# Antibody substitutions against a TerB family protein

The target was a TerB family tellurite resistance protein from Bacteroidales.

Target sequence: MKVNFDKTFKDCFGNEVVNDKTGKATNIAESLCMVIFNLNSMGGVPLPPDKKYALHKICQKIACSPGEVELTTEEGTLLKEIAAEAYSCGAYGQVADIIENNV

Starting antibody Fv, numbered sequentially along each chain: VH: EVQLVESGGGLVQPGRSLRLSCTASGFTFSDDYMSWVRQAPGKGLEWVAEIQNKAKGYHTEYAESVKGRFTISRDDSKSIVYLQMNSLRTEDTALYYCTRRAETFLPDTGLNAKKMDVWGKGTTVTVSS VL: DIQMTQSPSSVSASVGDRVTITCRASQSVGIHLNWYQQKPGKAPKLLIYAADYLQSGVPSRFSGSGSGTDFTLTISSLQPEDFASYFCQQDDIYPFTFGGGTKVEME

Computed backbone of the complex, before any changes:
Amino acid sequence: MKVNFDKTFKDCFGNEVVNDKTGKATNIAESLCMVIFNLNSMGGVPLPPDKKYALHKICQKIACSPGEVELTTEEGTLLKEIAAEAYSCGAYGQVADIIENNV
Amino acid sequence: EVQLVESGGGLVQPGRSLRLSCTASGFTFSDDYMSWVRQAPGKGLEWVAEIQNKAKGYHTEYAESVKGRFTISRDDSKSIVYLQMNSLRTEDTALYYCTRRAETFLPDTGLNAKKMDVWGKGTTVTVSS
Amino acid sequence: DIQMTQSPSSVSASVGDRVTITCRASQSVGIHLNWYQQKPGKAPKLLIYAADYLQSGVPSRFSGSGSGTDFTLTISSLQPEDFASYFCQQDDIYPFTFGGGTKVEME
């Protein structure tokens, strides 16, 4: 599937979510890459090495292609799993919608 | 007011058992993860155990030093978390704190975090011959 | 288990001093690093969560920084009530682990 994470998070009124520390809108591709780069566990339990490597490859795709990236169904499912733990409801929903092409 | 109150500590001989209780009030107990943290006299803090909420199937985790001897459980209807301590050893001597791990929202980033923002005063367990 | 190495173990300081405490994890914990204050005979008090987020009611002279393996707690201008012990703690991977503590004492 082809998906584009080079978008900003929006609030429930459609306005850009601004990072208070940087003063910049939060880019979803950058946020996902930061989450993946620092991810060691799911629910406090260590990720198995094969999942770590799969996530590393996804992060490389997103970081090297700031536009559209090509994901397998398995990669899309794995991204939604980690996003569900890492993000609040509104942010997770936007990530999931991009993966499902529901935007 | 949000409170956690521990009870059930005491003096026991090695090899015996105790059950600690922690009663919660002033918040929605069933949504939070609950932990036990202990502190030996004059020593630092050691995490002991955690029990997750109903949505996570009440998953439990233990420090290696207590695994197989201690059991954490919770009763959401009474807002109580328990620590069943079996086969007690002298090195289990400590002040036992109950604490919650509550979800918090980081709205500027869209991320979640958890924090141990409420602690009880602790209950003392002394294991001595 | 992730080992948390905290330094220094103690510091002597005066009111108004800038105090810096460091915490190093044996492997990356991302931003899952918390700081606590503990006074004698009291329960720990949360100061900083998620590496650099200030807990409600904590004075702004406290700040946290870092990610991954290296973290810092800073008290920008020490006050009389800040003489206490300080602990870092990771909550990324079970078992959660605390640093050995830093005692901040009056010089």

All structures and binding outcomes here came from prediction, and none was measured.

## The CDR-H3 and CDR-L3 loops

Heavy-chain Asp108 to Thr, in CDR-H3, was predicted to be neutral. The aspartate had rested against target Asn19 and the like-charged Asp20. Threonine stayed against Asp20 and hydrogen-bonded through its backbone to target Thr26. Removing the charge brought no apparent gain, and the starting antibody remained the working design.

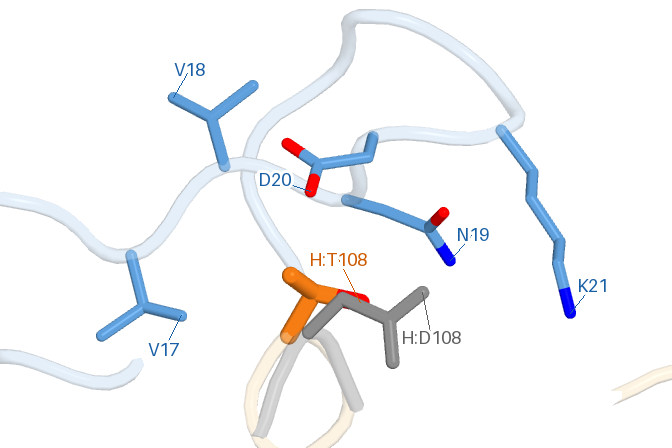
Heavy-chain Asp108 (gray) to Thr (orange), with target Val17 through Lys21 in blue. Here and below, any dashes link polar atoms that lie close in one sampled model; the text goes by what most predictions agree on, which may be fewer bonds.

Heavy-chain Asn112 to Lys gave a far better predicted binder, which became the working design. Both residues made a backbone-to-backbone hydrogen bond with target Ala86. Lysine traded asparagine's bond to the target Tyr87 backbone for one to the Ala84 backbone, and lay along Glu85, Ala86 and Tyr87. A target helix ends here, and its exposed carbonyls plausibly suited an amine. Heavy-chain Asp108 also gained contact with target Val18.

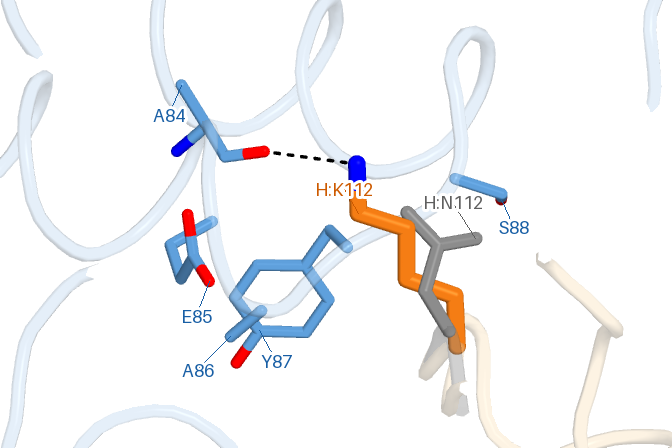
Heavy-chain Asn112 to Lys, beside target Ala84 through Ser88.

Light-chain Tyr94 to Gln, in CDR-L3, was predicted to be strongly deleterious and was dropped. Tyrosine had lain against target Gly44, their backbones hydrogen-bonded, whereas the glutamine design could not be placed reliably. Glycine leaves the backbone exposed, which may favor a flat ring over a flexible amide.

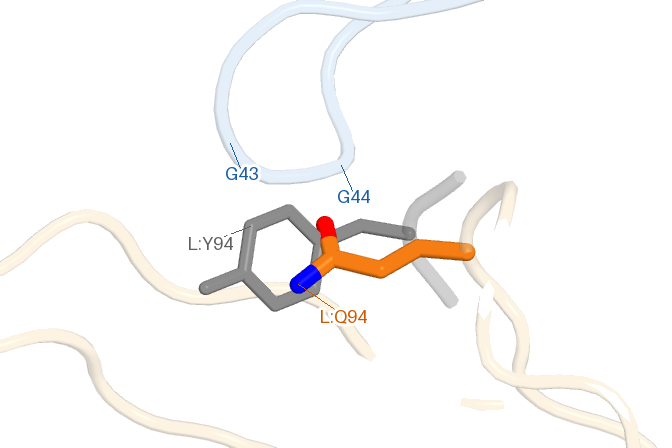
Light-chain Tyr94 to Gln, near target Gly43 and Gly44.

Heavy-chain Phe105 to Ser, in CDR-H3, was predicted to be beneficial and was carried forward. The ring had pressed against target Ser88, which serine only grazed. Bulk may have been awkward beside this small polar residue, but the contacts alone did not explain the gain.

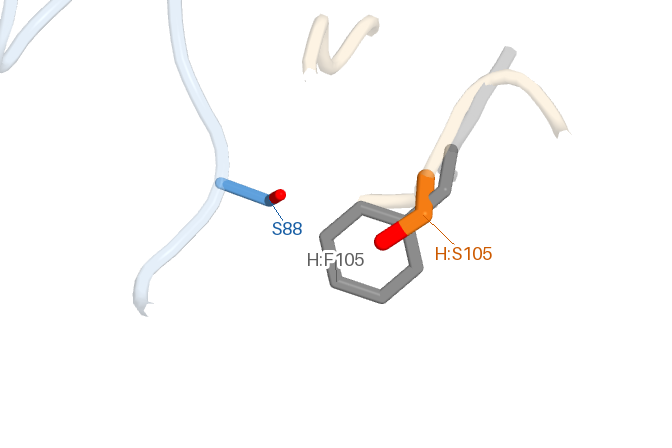
Heavy-chain Phe105 to Ser, with target Ser88.

## CDR-H3 along target Ala84 to Ser88

Heavy-chain Lys112 to Ala was predicted to be neutral, so lysine stayed. Alanine lost the bond to target Ala84 but kept the backbone pairing with Ala86 and touched Tyr87 and Ser88. Lysine's reach and charge therefore seemed dispensable, at least in this background.

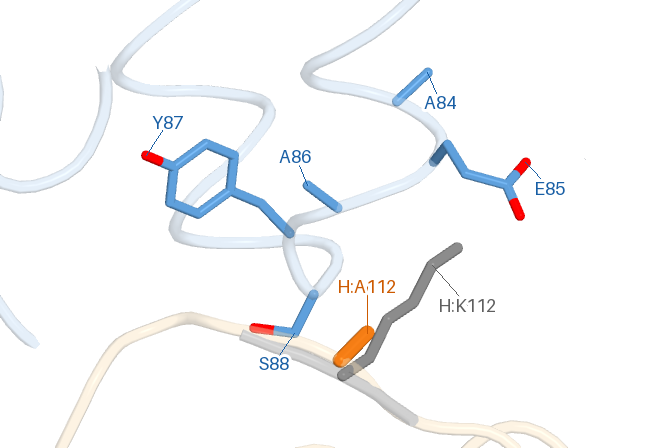
Heavy-chain Lys112 to Ala, alongside target Ala84 through Ser88.

Changing heavy-chain Gly110 to Met left predicted binding about the same, and glycine was retained. Methionine preserved the backbone hydrogen bonds to target Ser88 and reached a hydrophobic patch of target Phe9, Val17 and Ala91. Heavy-chain Asp108 meanwhile lost its backbone bond to target Thr26, possibly offsetting the added packing.

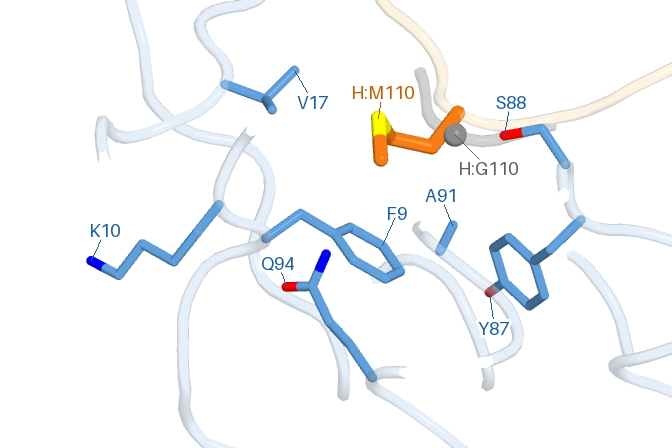
Heavy-chain Gly110 to Met, among target residues including Phe9, Val17, Ser88 and Ala91.

Heavy-chain Leu111 to Gln made a poorer predicted binder and was set aside. Leucine had nestled against target Ala86 and Tyr87, while glutamine met Val35 and Tyr87. This largely nonpolar surface probably offered an amide little in return for shedding water. The bond from heavy-chain Asp108 to target Thr26 was lost here too.

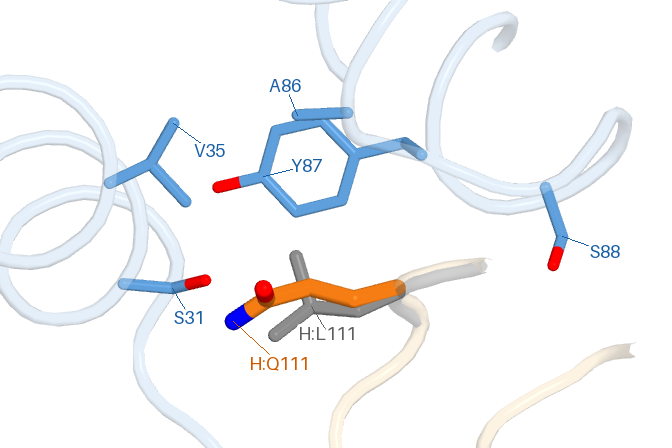
Heavy-chain Leu111 to Gln, near target Val35, Ala86 and Tyr87.

## The light chain along target Asn38 to Pro46

With light-chain Ile93 to Asp, the antibody was a far poorer predicted binder, and isoleucine stayed. It had leaned on target Pro46, whereas the aspartate design yielded no dependable complex. A carboxylate was presumably a poor partner for the nonpolar proline ring.

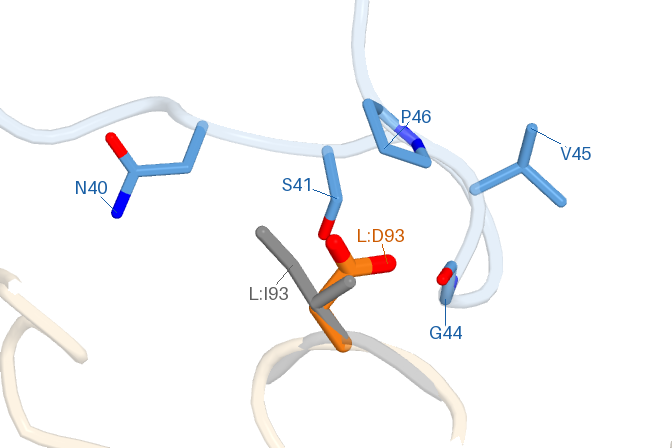
Light-chain Ile93 to Asp, laid onto the earlier design's pose near target Asn40, Ser41 and Pro46.

Light-chain Asp92 to Asn was predicted to be neutral and was not adopted. Both side chains hydrogen-bonded to target Asn40 and Ser41, and the backbone bond to Ser41 persisted. This suggested that hydrogen bonding mattered more than charge.

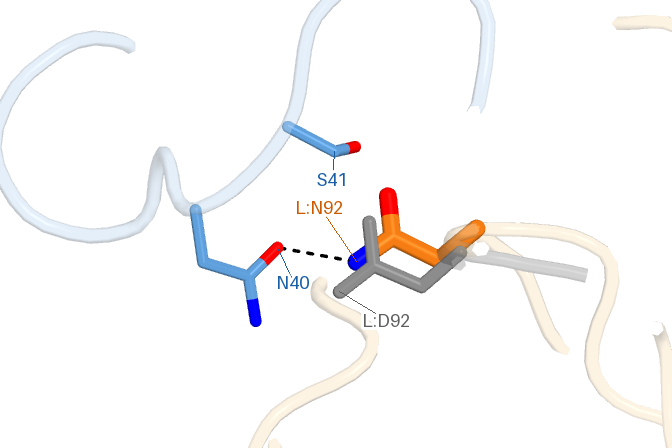
Light-chain Asp92 to Asn, with target Asn40 and Ser41.

Light-chain Tyr94 to Thr was predicted to be severely deleterious and was discarded. Tyrosine's packing and backbone bond with target Gly44 gave way to an uncertain binding mode. Like glutamine, threonine has the backbone atoms for that bond, so the missing ring was the likelier cause.

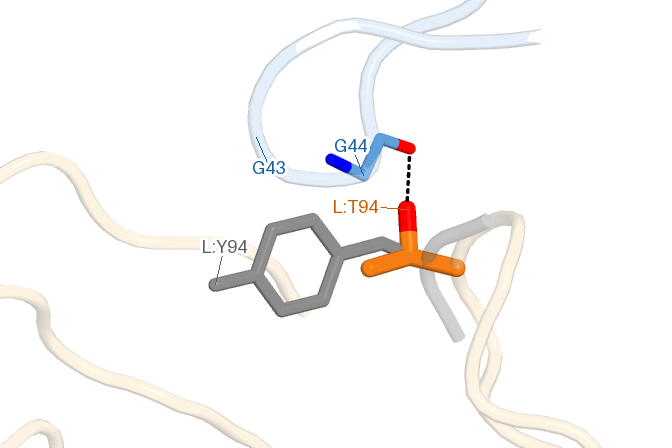
Light-chain Tyr94 to Thr, beside target Gly43 and Gly44.

In CDR-L1, light-chain Ser28 to Arg gave a comparable predicted binder, leaving the working design unchanged. Arginine kept the backbone hydrogen bond to target Asn40 and added a side-chain bond to Asn38. The cost of ordering a long, flexible side chain may have cancelled that addition.

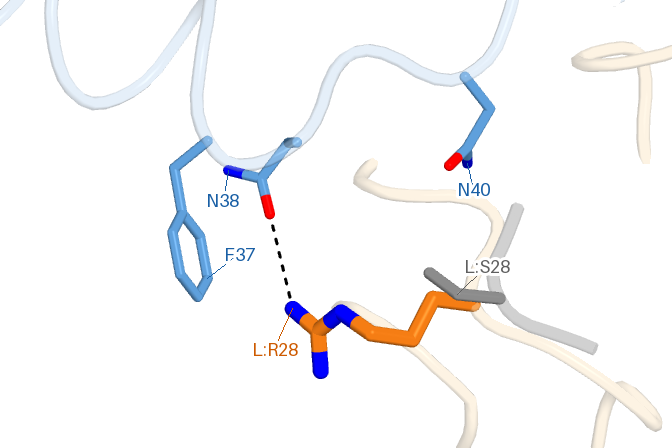
Light-chain Ser28 to Arg, near target Phe37, Asn38 and Asn40.

## Across both CDR3 loops

Reverting heavy-chain Lys112 to Asn was predicted to be deleterious, so lysine remained. Asparagine kept the backbone pairing with target Ala86 and regained its bond to the Tyr87 backbone, but lost the Ala84 bond and the packing against Glu85 and Ala86. Since alanine had been tolerated, the difference may have reflected an awkward fit of asparagine's short amide more than a need for lysine.

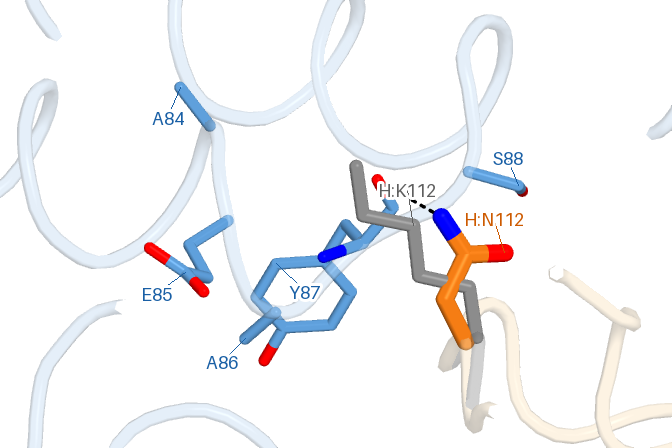
Heavy-chain Lys112 to Asn, with target Ala84 through Ser88.

Light-chain Ile93 to Pro produced a poorer predicted binder and was not kept. Its contact shifted from target Pro46 to Asn40, and neighboring light-chain Asp92 lost its bond to target Asn40 and its backbone bond to Ser41. Proline's constrained backbone probably distorted the loop, and new heavy-chain contacts with target Val45 and Asp20 did not compensate.

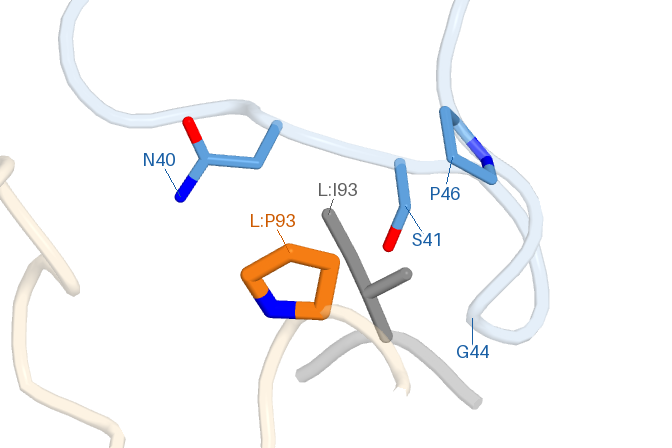
Light-chain Ile93 to Pro, among target Asn40, Ser41, Gly44 and Pro46.

Heavy-chain Asp108 to Ser was predicted to be neutral, and aspartate stayed. Serine removed the like-charge pairing with target Asp20, kept the backbone bond to Thr26, touched Asn19 and bonded to the Val18 backbone. The light chain also gained contacts with target Lys21. As with threonine, seemingly better local chemistry made little difference.

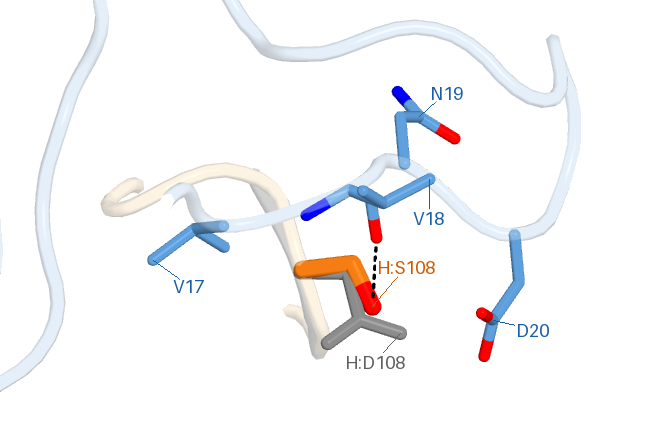
Heavy-chain Asp108 to Ser, beside target Val17 through Asp20.

## CDR-H2 and CDR-L1

Heavy-chain Gln52 to Arg, in CDR-H2, was predicted to be deleterious and was dropped. Glutamine had only brushed target Gly43, whereas arginine lay against it and hydrogen-bonded to its backbone. These closer contacts did not explain the loss, though added bulk or charge may have carried a cost.

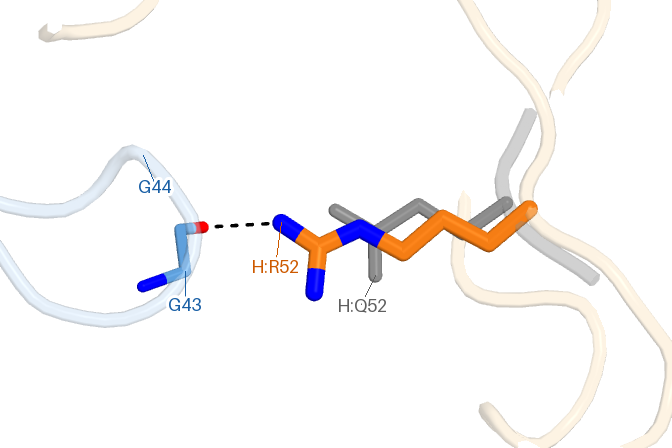
Heavy-chain Gln52 to Arg, near target Gly43 and Gly44.

Heavy-chain Gln52 to Thr made an equivalent predicted binder, so glutamine was retained. The shorter side chain had no persistent contact with the target, suggesting that the glancing touch on target Gly43 had contributed little.

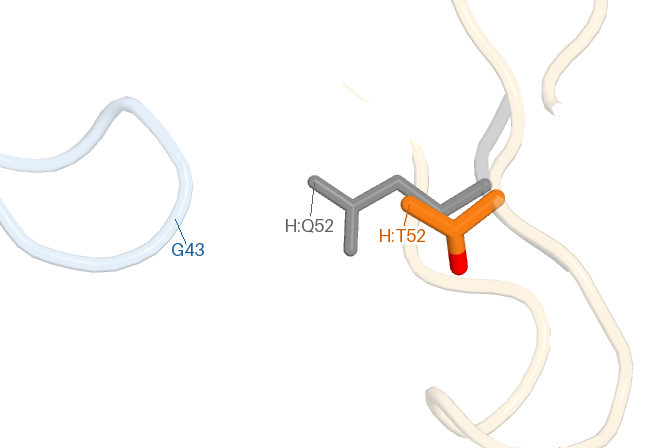
Heavy-chain Gln52 to Thr, with target Gly43.

Light-chain Gly30 to Ser, in CDR-L1, was predicted to be beneficial and entered the working design. Glycine had skimmed target Asn40, and serine skimmed both Asn38 and Asn40. Such faint contacts hardly accounted for the gain, although replacing glycine may have steadied the loop.

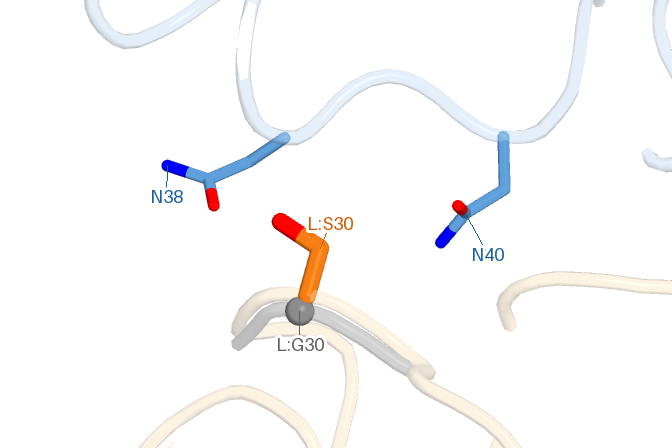
Light-chain Gly30 to Ser, beside target Asn38 and Asn40.

## The interface as a whole

The best design combined heavy-chain Phe105 to Ser, heavy-chain Asn112 to Lys and light-chain Gly30 to Ser. It was a far better predicted binder than the starting antibody, with a confidently modelled interface.

Final sequence: VH: EVQLVESGGGLVQPGRSLRLSCTASGFTFSDDYMSWVRQAPGKGLEWVAEIQNKAKGYHTEYAESVKGRFTISRDDSKSIVYLQMNSLRTEDTALYYCTRRAETSLPDTGLKAKKMDVWGKGTTVTVSS VL: DIQMTQSPSSVSASVGDRVTITCRASQSVSIHLNWYQQKPGKAPKLLIYAADYLQSGVPSRFSGSGSGTDFTLTISSLQPEDFASYFCQQDDIYPFTFGGGTKVEME

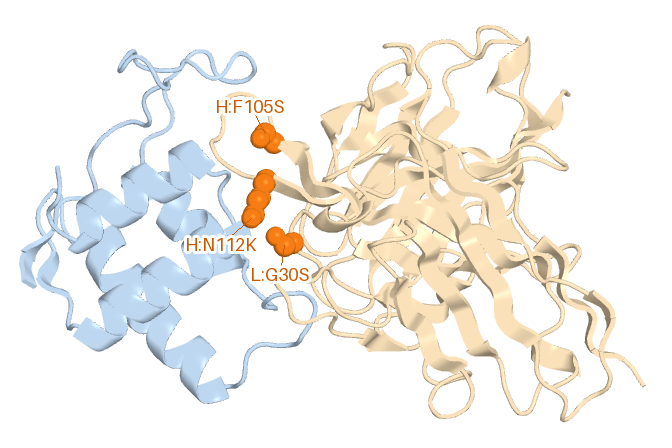
The final complex, with the target pale blue, the antibody pale orange and the side chains that differ from the start as orange spheres.

In the heavy chain, the predictions favored a CDR-H3 whose backbone paired with target Ser88 and Ala86 through positions 110 and 112, with hydrophobic Leu111 between them. Position 112 suited lysine or alanine over asparagine, and position 105 suited small, polar serine over phenylalanine. Position 108 accepted aspartate, serine or threonine, and position 110 glycine or methionine.

In the light chain, they favored a hydrogen-bonding aspartate or asparagine at 92 for target Asn40 and Ser41, nonpolar Ile93 against target Pro46, aromatic Tyr94 against target Gly44, and serine over glycine at 30. The final model also held salt bridges from heavy-chain Lys56 to target Glu85 and from light-chain Asp52 to target Lys21, though neither was tested by substitution.

The substitutions most to avoid, by these predictions, were aspartate at light-chain 93 and polar, nonaromatic replacements for light-chain Tyr94. Proline at light-chain 93, glutamine at heavy-chain 111 and arginine at heavy-chain 52 were also disfavored. Overall, the predictions favored keeping the backbone pairings and the nonpolar packing beside them, while extra contacts alone did not reliably help.